# Side-chain substitutions in a nanobody against a LysR substrate-binding domain-containing protein

Target, from Sphingomonadales (possibly one domain of the protein): MSRAIAINASVAEVTDYCAKQDLGISVIEPLTSGGTRVVLNNVPDTEALRRGMKARVIETPVVRSSLYVCRMPKSYL

Starting nanobody: QVQLQESGGGLVQAGGSLRLSCAVSGSLSSFNYLGWYRQAPGKQREFVASIDTNGRAQYRDSVKGRFTISRDNAKNTVYLQMNSLKPEDTAVYYCNALWINFRGRFKAIFYWGQGTQVTVSS

Here is the predicted structure of the unmutated complex.
């Protein structure tokens, strides 16, 4: 039971959906193979996302990029 | 206050090009993602493109290869170059800034511009 899911949508799109549905994100990153990998705070939230974006869930193996880093802007520091 | 102002919309024939601009009142570096959405009459707002602080872009599949998002940090401006325009690209285009806090509980805030009309005639 994974808290991680890949979605055929941009980081911005997945973030917007999760905010509107009050789903807690732990990690989010773009995928080199296309789409977005997101880790929710718990399994129930992950399954809620999977159901809500069912048509866009990526079930096949994905390629993660070690070259992509989601960084806080310096103004957060 | 974060203010976003779009410009560059208009009427263009199919196959033509337009360049949209979005002036941001604060530093672009304050936001994790900058982007463009669009909304056609009677449809829901849809994602078009986004760019992160490292310059990495994501695109809606239907615009890949035709649209290019870019950012100019010195001018606090985000651009959308739209080439090979089609009638189905007709919409109001909205600039967007996404602020994400990764410290503690995840939090995201979306900031929106007022929109600029793009009309592509056949």
């Amino acid at each position: 039971m994974s808290r991680a899911i890949a979605i055929n949508a941009s980081v911005a799109e997945v973030t917007d959906y999760c905010a509107k549905q009050d789903l807690g994100i732990s990690v989010i990153e773009p995928l080199t193979s296309g789409g977005t990998r997101v880790v929710l705070n718990n399994v129930p939230d992950t399954e809620a996302l999977r159901r809500g974006m069912k048509a866009r869930v990526i079930e096949t193996p994905v390629v993660r990029s070690s070259l992509y880093v989601c960084r806080m802007p310096k103004s957060y520091l | 206050q974060v203010q976003l102002q779009e410009s560059g919309g208009g009427l263009v024939q199919a196959g033509g090009s337009l360049r949209l601009s979005c002036a941001v009142s604060g530093s672009l570096s304050s936001f994790n993602y900058l982007g463009w959405y669009r909304q056609a009459p009677g449809k829901q707002r849809e994602f078009v493109a986004s760019i992160d602080t490292n310059g990495r872009a994501q695109y809606r599949d239907s615009v890949k290869g035709r649209f290019t998002i870019s950012r100019d940090n010195a001018k606090n401006t985000v651009y959308l170059q739209m080439n090979s325009l089609k009638p189905e690209d007709t919409a109001v285009y909205y600039c967007n800034a996404l602020w994400i806090n990764f410290r503690g509980r995840f939090k995201a805030i979306f900031y929106w511009g007022q929109g600029t009309q793009v009309t592509v005639s056949s």

The site combined a target helix carrying Val11, Ala12, Thr15 and Asp16 with a nearby stretch around Ile25 and Ile28. The nanobody, numbered sequentially along its chain, covered the helix with Tyr33, Phe47, Leu98, Phe106 and Phe110. Its Gln58 hydrogen-bonded to the target backbone, and its Arg105 formed a salt bridge with target Asp22.

All structures and binding effects described here are computed predictions, not measurements. Each variant was made from the best design so far, called the parent, and compared with it.

## Asparagine 54 to serine, alanine 108 to proline

Computed binding went up. In CDR3, Ala108 had only grazed target Thr15, whereas proline rested against Thr15 and Ala19, so its ring may have covered the helix better. Position 54 in CDR2 made no steady contact either way. The pose also shifted and binder Arg56 left target Tyr68, leaving the cause uncertain. Both substitutions were kept.

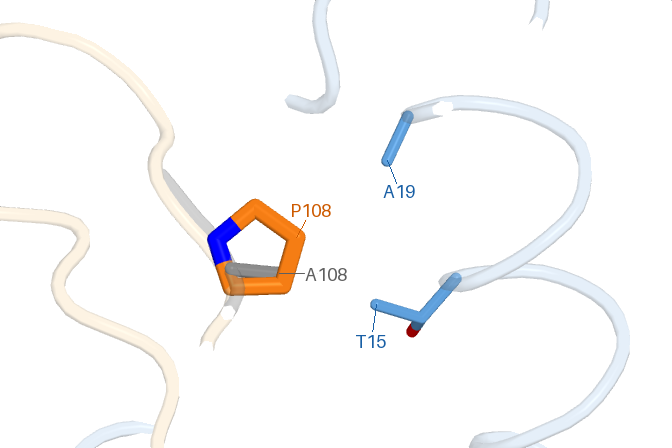
Alanine 108 to proline beside target Thr15 and Ala19, with the old side chain gray, the new one orange and target residues blue. Throughout, dashed lines are the polar contacts of just the one model drawn; the description keeps to bonds found in a majority of the models.

## Proline 108 to alanine, phenylalanine 110 to arginine

This pair was predicted to impair binding. Pro108 had lain against target Thr15 and Ala19, and Phe110 against Thr15 and Asp16, but the variant had no reliable pose. Since the starting design had docked with Ala108, losing the aromatic ring at 110 was the likelier cause. The parent stayed.

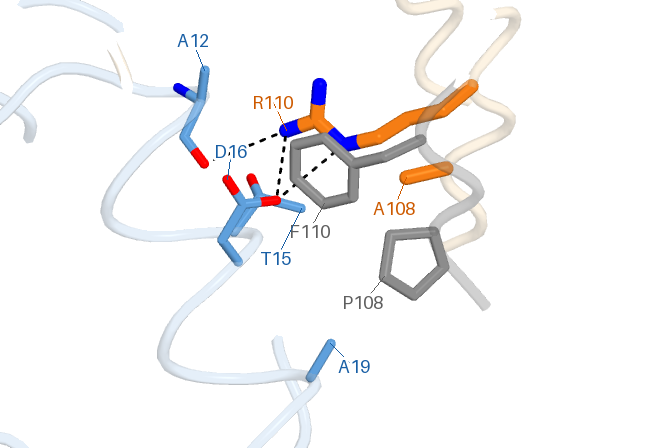
Both substitutions, at 108 and 110, near target Ala12, Thr15, Asp16 and Ala19.

## Serine 29 to tryptophan, phenylalanine 106 to tyrosine

Computed binding fell sharply, and the variant was dropped. Ser29 in CDR1 had no steady contact, while Phe106 in CDR3 had bridged target Thr15 and Ile25. An added hydroxyl could be costly on that largely nonpolar patch, but without a dependable pose, the bulky Trp29 could not be excluded.

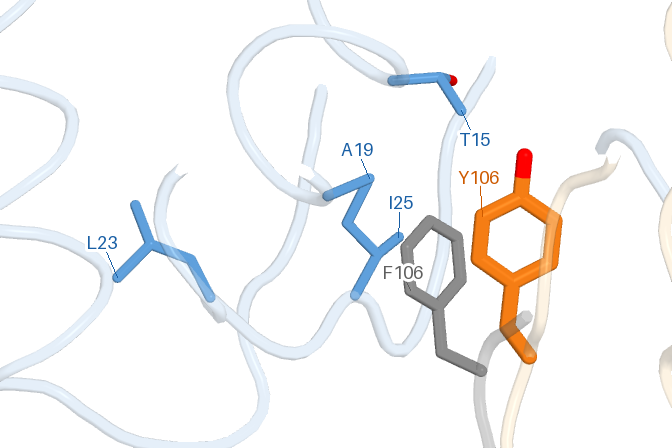
Phenylalanine 106 to tyrosine, laid onto the parent's pose, near target Thr15, Ala19, Leu23 and Ile25.

## Arginine 56 to leucine, isoleucine 100 to leucine

These substitutions were predicted to improve binding, and both were carried forward. Leu56 in CDR2 met target Pro30 as arginine had, but without bringing a charge to the nonpolar ring. Leu100 in CDR3 settled against target Thr15, which isoleucine had only brushed. Either could have contributed.

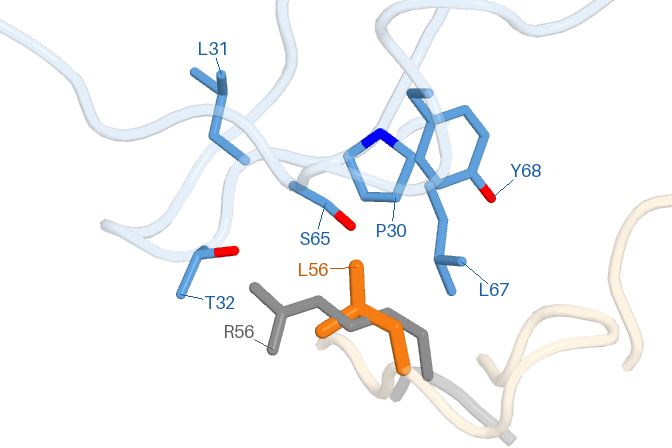
Arginine 56 to leucine near target Pro30, Leu31, Leu67 and Tyr68.

## Asparagine 32 to threonine, phenylalanine 106 to glutamine

Computed binding went down, so the parent stayed. Position 32 in CDR1 had no steady contact before or after. Gln106 gave up phenylalanine's packing on target Thr15 and Ile25, while binder Leu100 lost Thr15 and Pro108 lost Ala19. The ring may therefore have helped seat the surrounding loop.

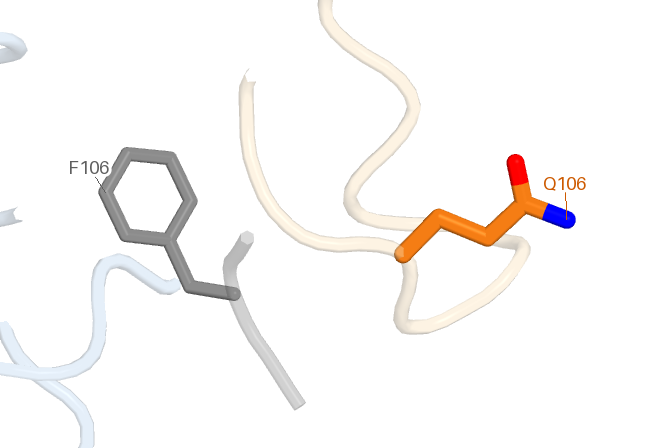
Phenylalanine 106 to glutamine, with the parent laid onto the new pose and no target residue close enough to draw.

## Asparagine 32 to glutamine, phenylalanine 106 to tryptophan

The prediction was for impaired binding, and neither substitution was kept. Gln32 made no steady contact. Trp106 retained target Thr15 and Ile25, but binder Phe47 lost Ala12 and Phe102 lost Ile25. The larger ring may have held its place at its neighbours' expense.

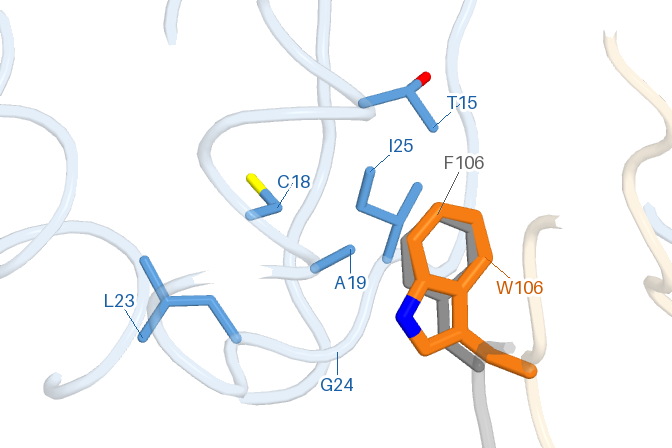
Phenylalanine 106 to tryptophan near target Thr15, Cys18, Ala19 and Ile25.

## Glutamine 58 to glycine, leucine 100 to serine

Computed binding dropped steeply, with no reliable pose, and the parent stayed. Gln58 in CDR2 had packed against target Ser10 and Pro30 and hydrogen-bonded to Thr36 and the backbone of Val11 and Gly35. Glycine has no side chain to supply these interactions. That loss probably outweighed shortening Leu100, which had rested on target Thr15.

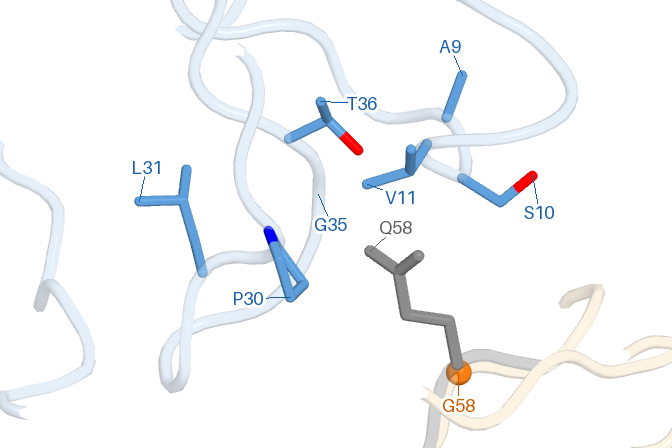
Glutamine 58 to glycine, laid onto the parent's pose, near target Ser10, Val11, Pro30, Gly35 and Thr36.

## Leucine 100 to histidine, proline 108 to histidine

Computed binding was essentially unchanged. His100 exchanged packing on target Thr15 for glancing contact with Val11 and Ile28, and His108 kept Thr15 but not Ala19. Binder Tyr37 reached target Ala12, while Phe102 moved from Ile25 to Ser26 and Val27. Gains and losses may have cancelled, and the parent was retained.

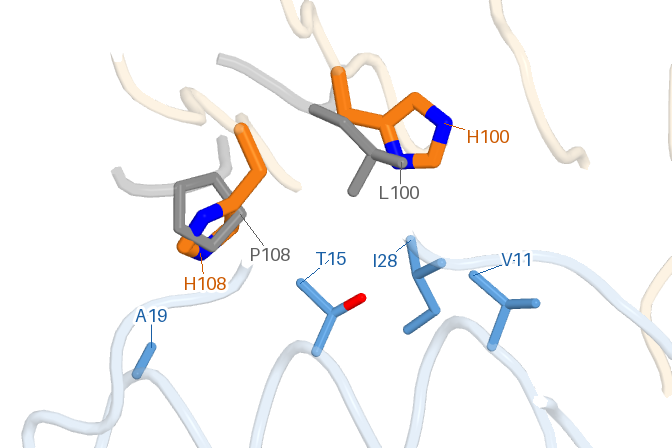
Histidines replacing Leu100 and Pro108 near target Val11, Thr15, Ala19 and Ile28.

## Asparagine 101 to aspartate, isoleucine 109 to tyrosine

Computed binding rose, and this variant became the parent. Neither CDR3 position touched the target steadily before or after, and binder Leu100 and Pro108 lost their packing on target Thr15 and Ala19, respectively. The contacts did not explain the gain.

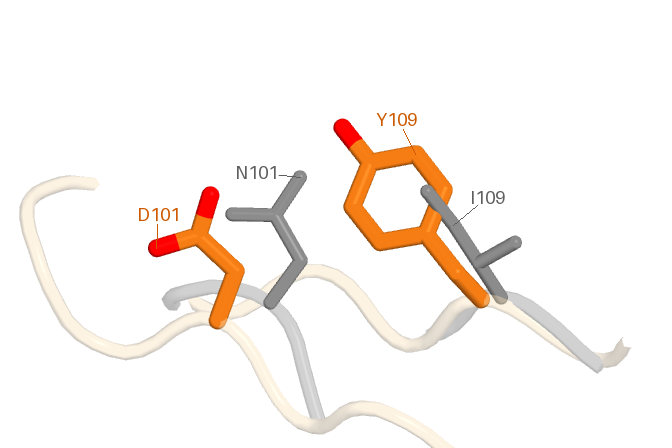
Asparagine 101 to aspartate and isoleucine 109 to tyrosine, with no target residue close enough to draw.

## Tyrosine 33 to leucine, leucine 56 to valine

This pair was predicted to impair binding severely and was discarded. Tyr33 in CDR1 had spanned target Val11 and Pro30, with Leu56 also on Pro30. The variant had no dependable pose. Shrinking both side chains may have left this nonpolar surface poorly covered.

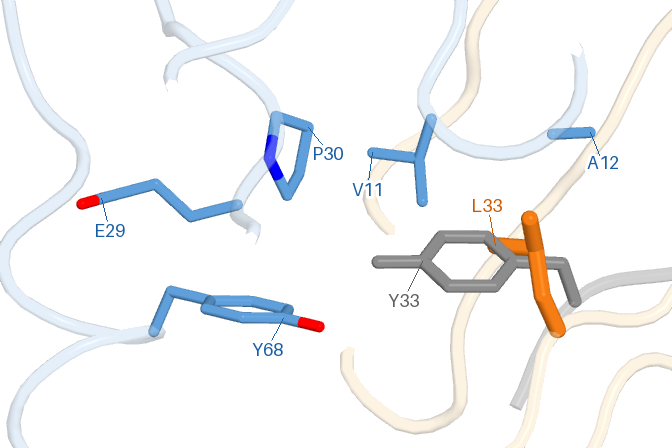
Tyrosine 33 to leucine near target Val11, Ala12, Pro30 and Tyr68.

## Serine 50 to alanine, aspartate 52 to asparagine

Computed binding declined, and the parent stayed. In CDR2, Ala50 lost serine's light touch on target Ser10. Asp52 had hydrogen-bonded to target Tyr68, which Asn52 merely grazed. These losses alone did not establish why the variant fared worse.

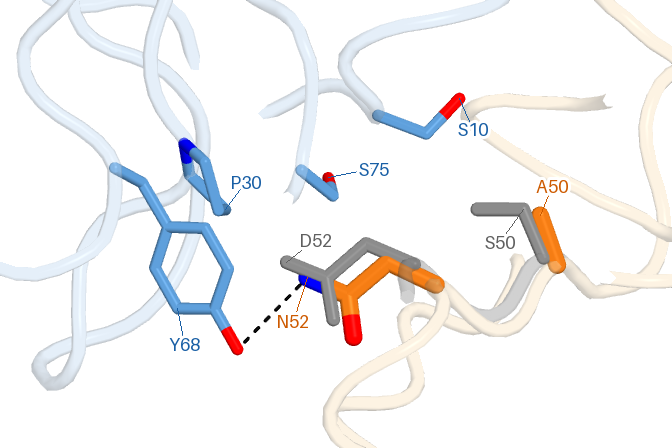
Both substitutions, at 50 and 52, near target Ser10, Pro30 and Tyr68.

## Leucine 98 to histidine, phenylalanine 110 to asparagine

A large fall in computed binding followed, and neither substitution was kept. In CDR3, Leu98 had covered target Ala12 and Thr15, and Phe110 had covered Thr15 and Asp16. No reliable pose remained, consistent with this helix face preferring nonpolar partners to polar ones.

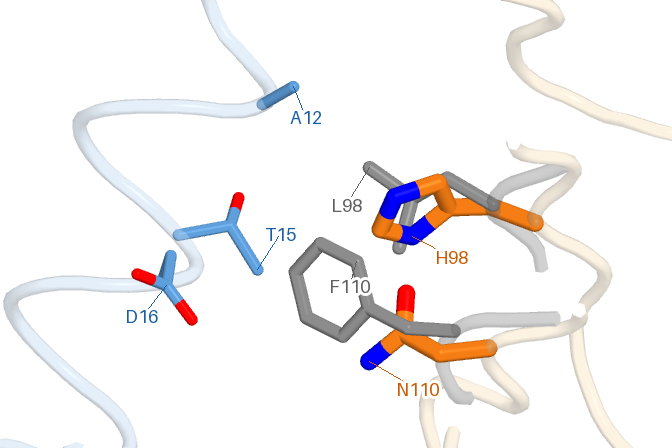
Leucine 98 to histidine and phenylalanine 110 to asparagine, laid onto the parent's pose, near target Ala12, Thr15 and Asp16.

## Aspartate 52 to leucine, glutamine 58 to arginine

Computed binding went far down, and the variant, which could not be placed with confidence, was dropped. Leucine could not reproduce Asp52's hydrogen bond to target Tyr68. Arginine, longer than glutamine and lacking its acceptor oxygen, probably fitted poorly where Gln58 had bonded to target Val11, Gly35 and Thr36.

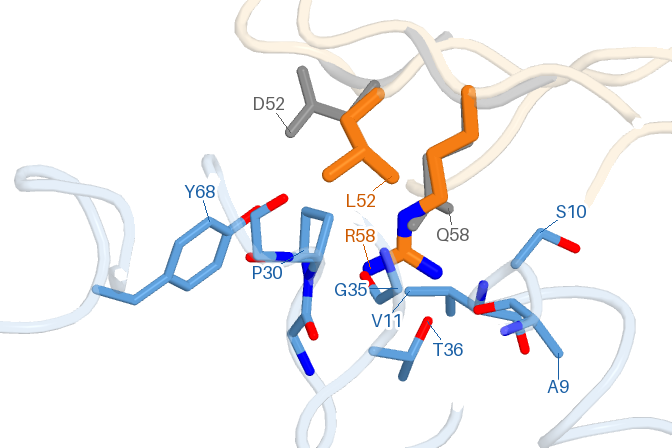
Both substitutions, at 52 and 58, laid onto the parent's pose, near target Val11, Gly35, Thr36 and Tyr68.

## Phenylalanine 106 to tryptophan, phenylalanine 110 to lysine

These substitutions were predicted to impair binding greatly, so the parent stayed. Both phenylalanines had flanked target Thr15, with Phe106 also on Ile25 and Phe110 on Asp16. Trp106 had allowed a pose earlier, so the lack of a reliable one here pointed toward Lys110. As with arginine, a positive charge near Asp16 apparently could not replace the ring.

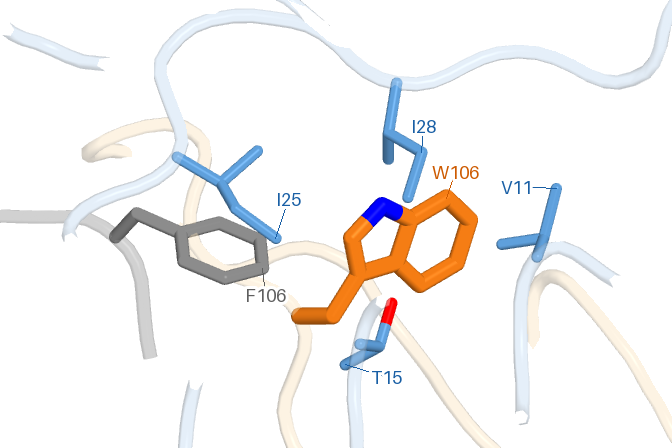
Phenylalanine 106 to tryptophan, laid onto the parent's pose, near target Val11, Thr15, Ile25 and Ile28.

## Tyrosine 33 to histidine, leucine 56 to tryptophan, leucine 100 to methionine, phenylalanine 102 to leucine

Computed binding fell heavily, and all four were discarded. His33 kept target Val11 but lost Pro30, Trp56 added Ser65 to Pro30, and Met100 packed on Thr15 where leucine had only brushed the surface. Position 102 moved from target Ser26 to Arg71.

The pose shifted, giving binder Lys107 a salt bridge with target Asp22 but costing Gln58 its bond to Thr36 and Phe106 its contact with Ile25. The new contacts seemingly did not compensate, though no single substitution could be blamed.

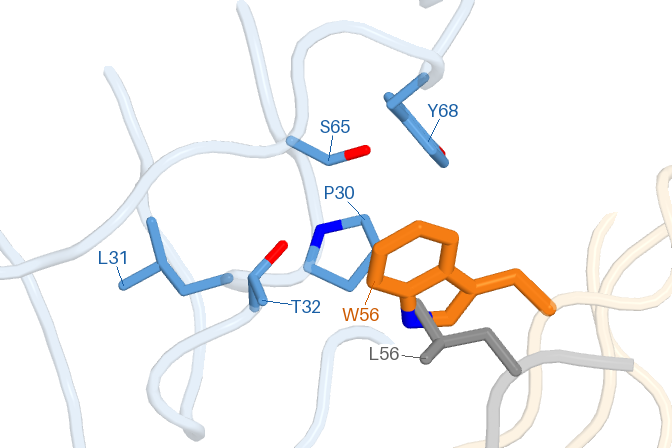
Leucine 56 to tryptophan near target Pro30, Ser65 and Tyr68.

## Asparagine 32 to aspartate, aspartate 52 to alanine, tryptophan 99 to lysine, arginine 103 to serine

This combination was predicted to improve binding and became the parent. Positions 32, 99 and 103 had no steady target contact before or after. Ala52 only skimmed target Tyr68, so aspartate's hydrogen bond was dispensable here, which weakened it as an explanation for the earlier declines. Binder Arg105 regained its salt bridge with target Asp22, a possible contribution that could not be traced to one substitution.

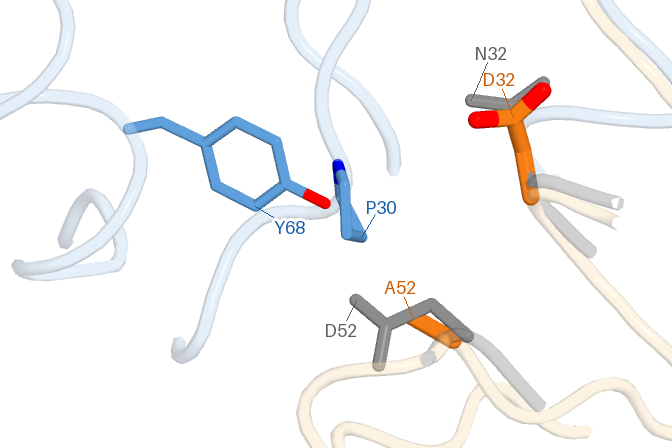
Aspartate 52 to alanine and asparagine 32 to aspartate, with target Pro30 and Tyr68.

## Glutamine 58 to histidine, phenylalanine 106 to tryptophan

Computed binding dropped sharply, and the parent stayed. His58 kept target Pro30 and bonded to the backbone of Leu31 and Gly35, but lost Ser10 and the bonds to Val11 and Thr36. Trp106 added Cys18 and Ala19 to Thr15 and Ile25, and binder Tyr37, Leu98 and Pro108 gained helix contacts. The extra packing apparently did not offset the altered hydrogen bonding, although tryptophan may have carried its own cost.

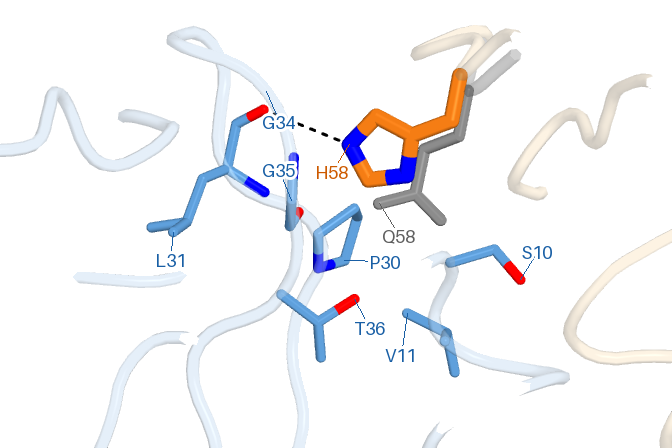
Glutamine 58 to histidine near target Ser10, Val11, Leu31, Gly35 and Thr36.

## Serine 30 to asparagine, leucine 56 to isoleucine

Computed binding held about level, and the parent was retained. Position 30 in CDR1 made no steady contact either way. Ile56 lay against target Pro30 as leucine had, suggesting that either similarly sized aliphatic side chain suited this spot.

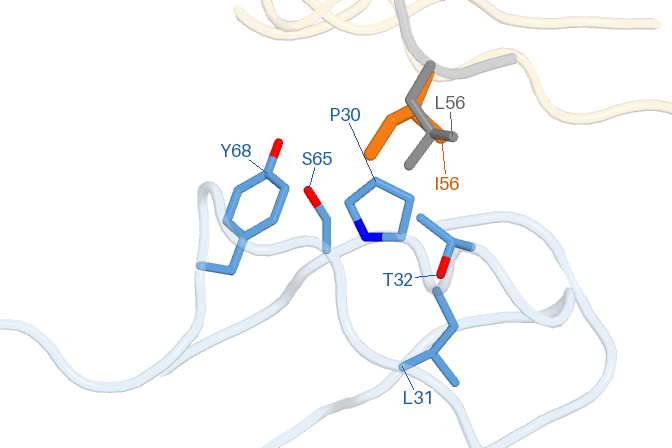
Leucine 56 to isoleucine near target Pro30, Leu31 and Tyr68.

## Serine 54 to tryptophan, phenylalanine 102 to arginine

The predicted impairment of binding was large, and the variant was dropped. Trp54 reached target Pro30, whereas serine had grazed Leu67. Arg102 abandoned phenylalanine's packing on target Ile25 and Ser26 and only brushed Ile28. Binder Phe106 gained Ile28 but lost Thr15, so either substitution may have disturbed the seating of CDR3.

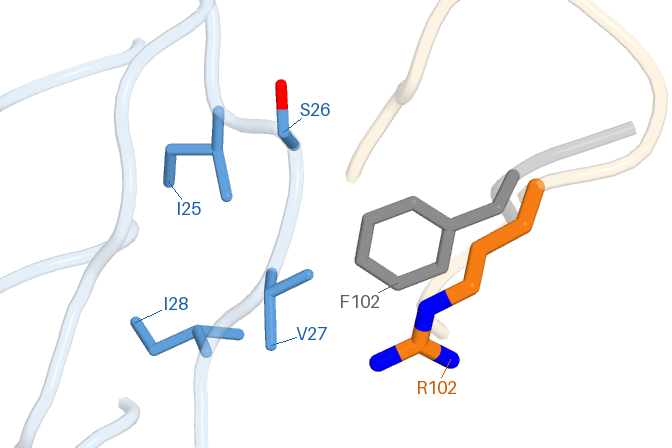
Phenylalanine 102 to arginine near target Ile25, Ser26, Val27 and Ile28.

## The final design

The best design carried Asp32, Ala52, Ser54, Leu56, Lys99, Leu100, Asp101, Ser103, Pro108 and Tyr109. Its computed binding was far above the starting nanobody's, and its interface was predicted with confidence.

Final nanobody: QVQLQESGGGLVQAGGSLRLSCAVSGSLSSFDYLGWYRQAPGKQREFVASIATSGLAQYRDSVKGRFTISRDNAKNTVYLQMNSLKPEDTAVYYCNALKLDFSGRFKPYFYWGQGTQVTVSS

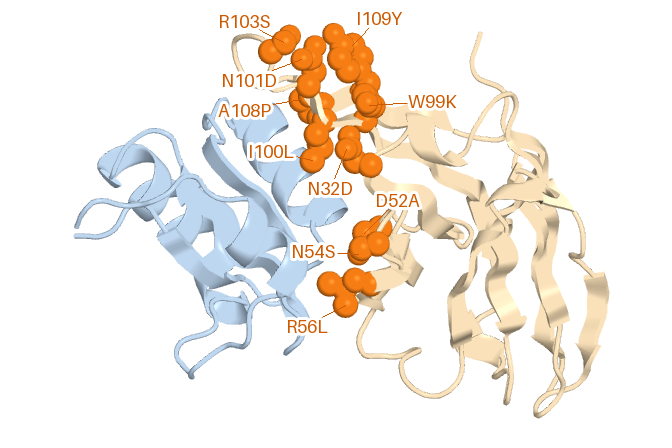
The final complex, with the target pale blue, the binder pale orange and side chains that differ from the start as orange spheres.

## What the target wants

The predictions favored nonpolar cover for the target helix: binder Leu98 on Ala12, Phe110 on Thr15 and Asp16, and Phe106 between Thr15 and Ile25. Binder Phe102 extended that cover to Ile25 and Ser26, Phe47 lay against Ser10 and Glu13, and Arg105 paired with Asp22. Around target Pro30, they favored Tyr33, leucine or isoleucine at 56, and Gln58, whose amide bonded to Thr36 and the backbone of Val11 and Gly35.

Every variant replacing binder Tyr33, Gln58, Leu98, Phe102, Phe106 or Phe110 had lower computed binding, although none was a single substitution. The predictions argued especially against polar or charged residues at 110, and against even close relatives of phenylalanine at 106. Binder positions 100 and 108 tolerated histidines together, and 52 did not need its hydrogen bond. Extra contacts alone did not reliably raise computed binding when the existing anchors were disturbed.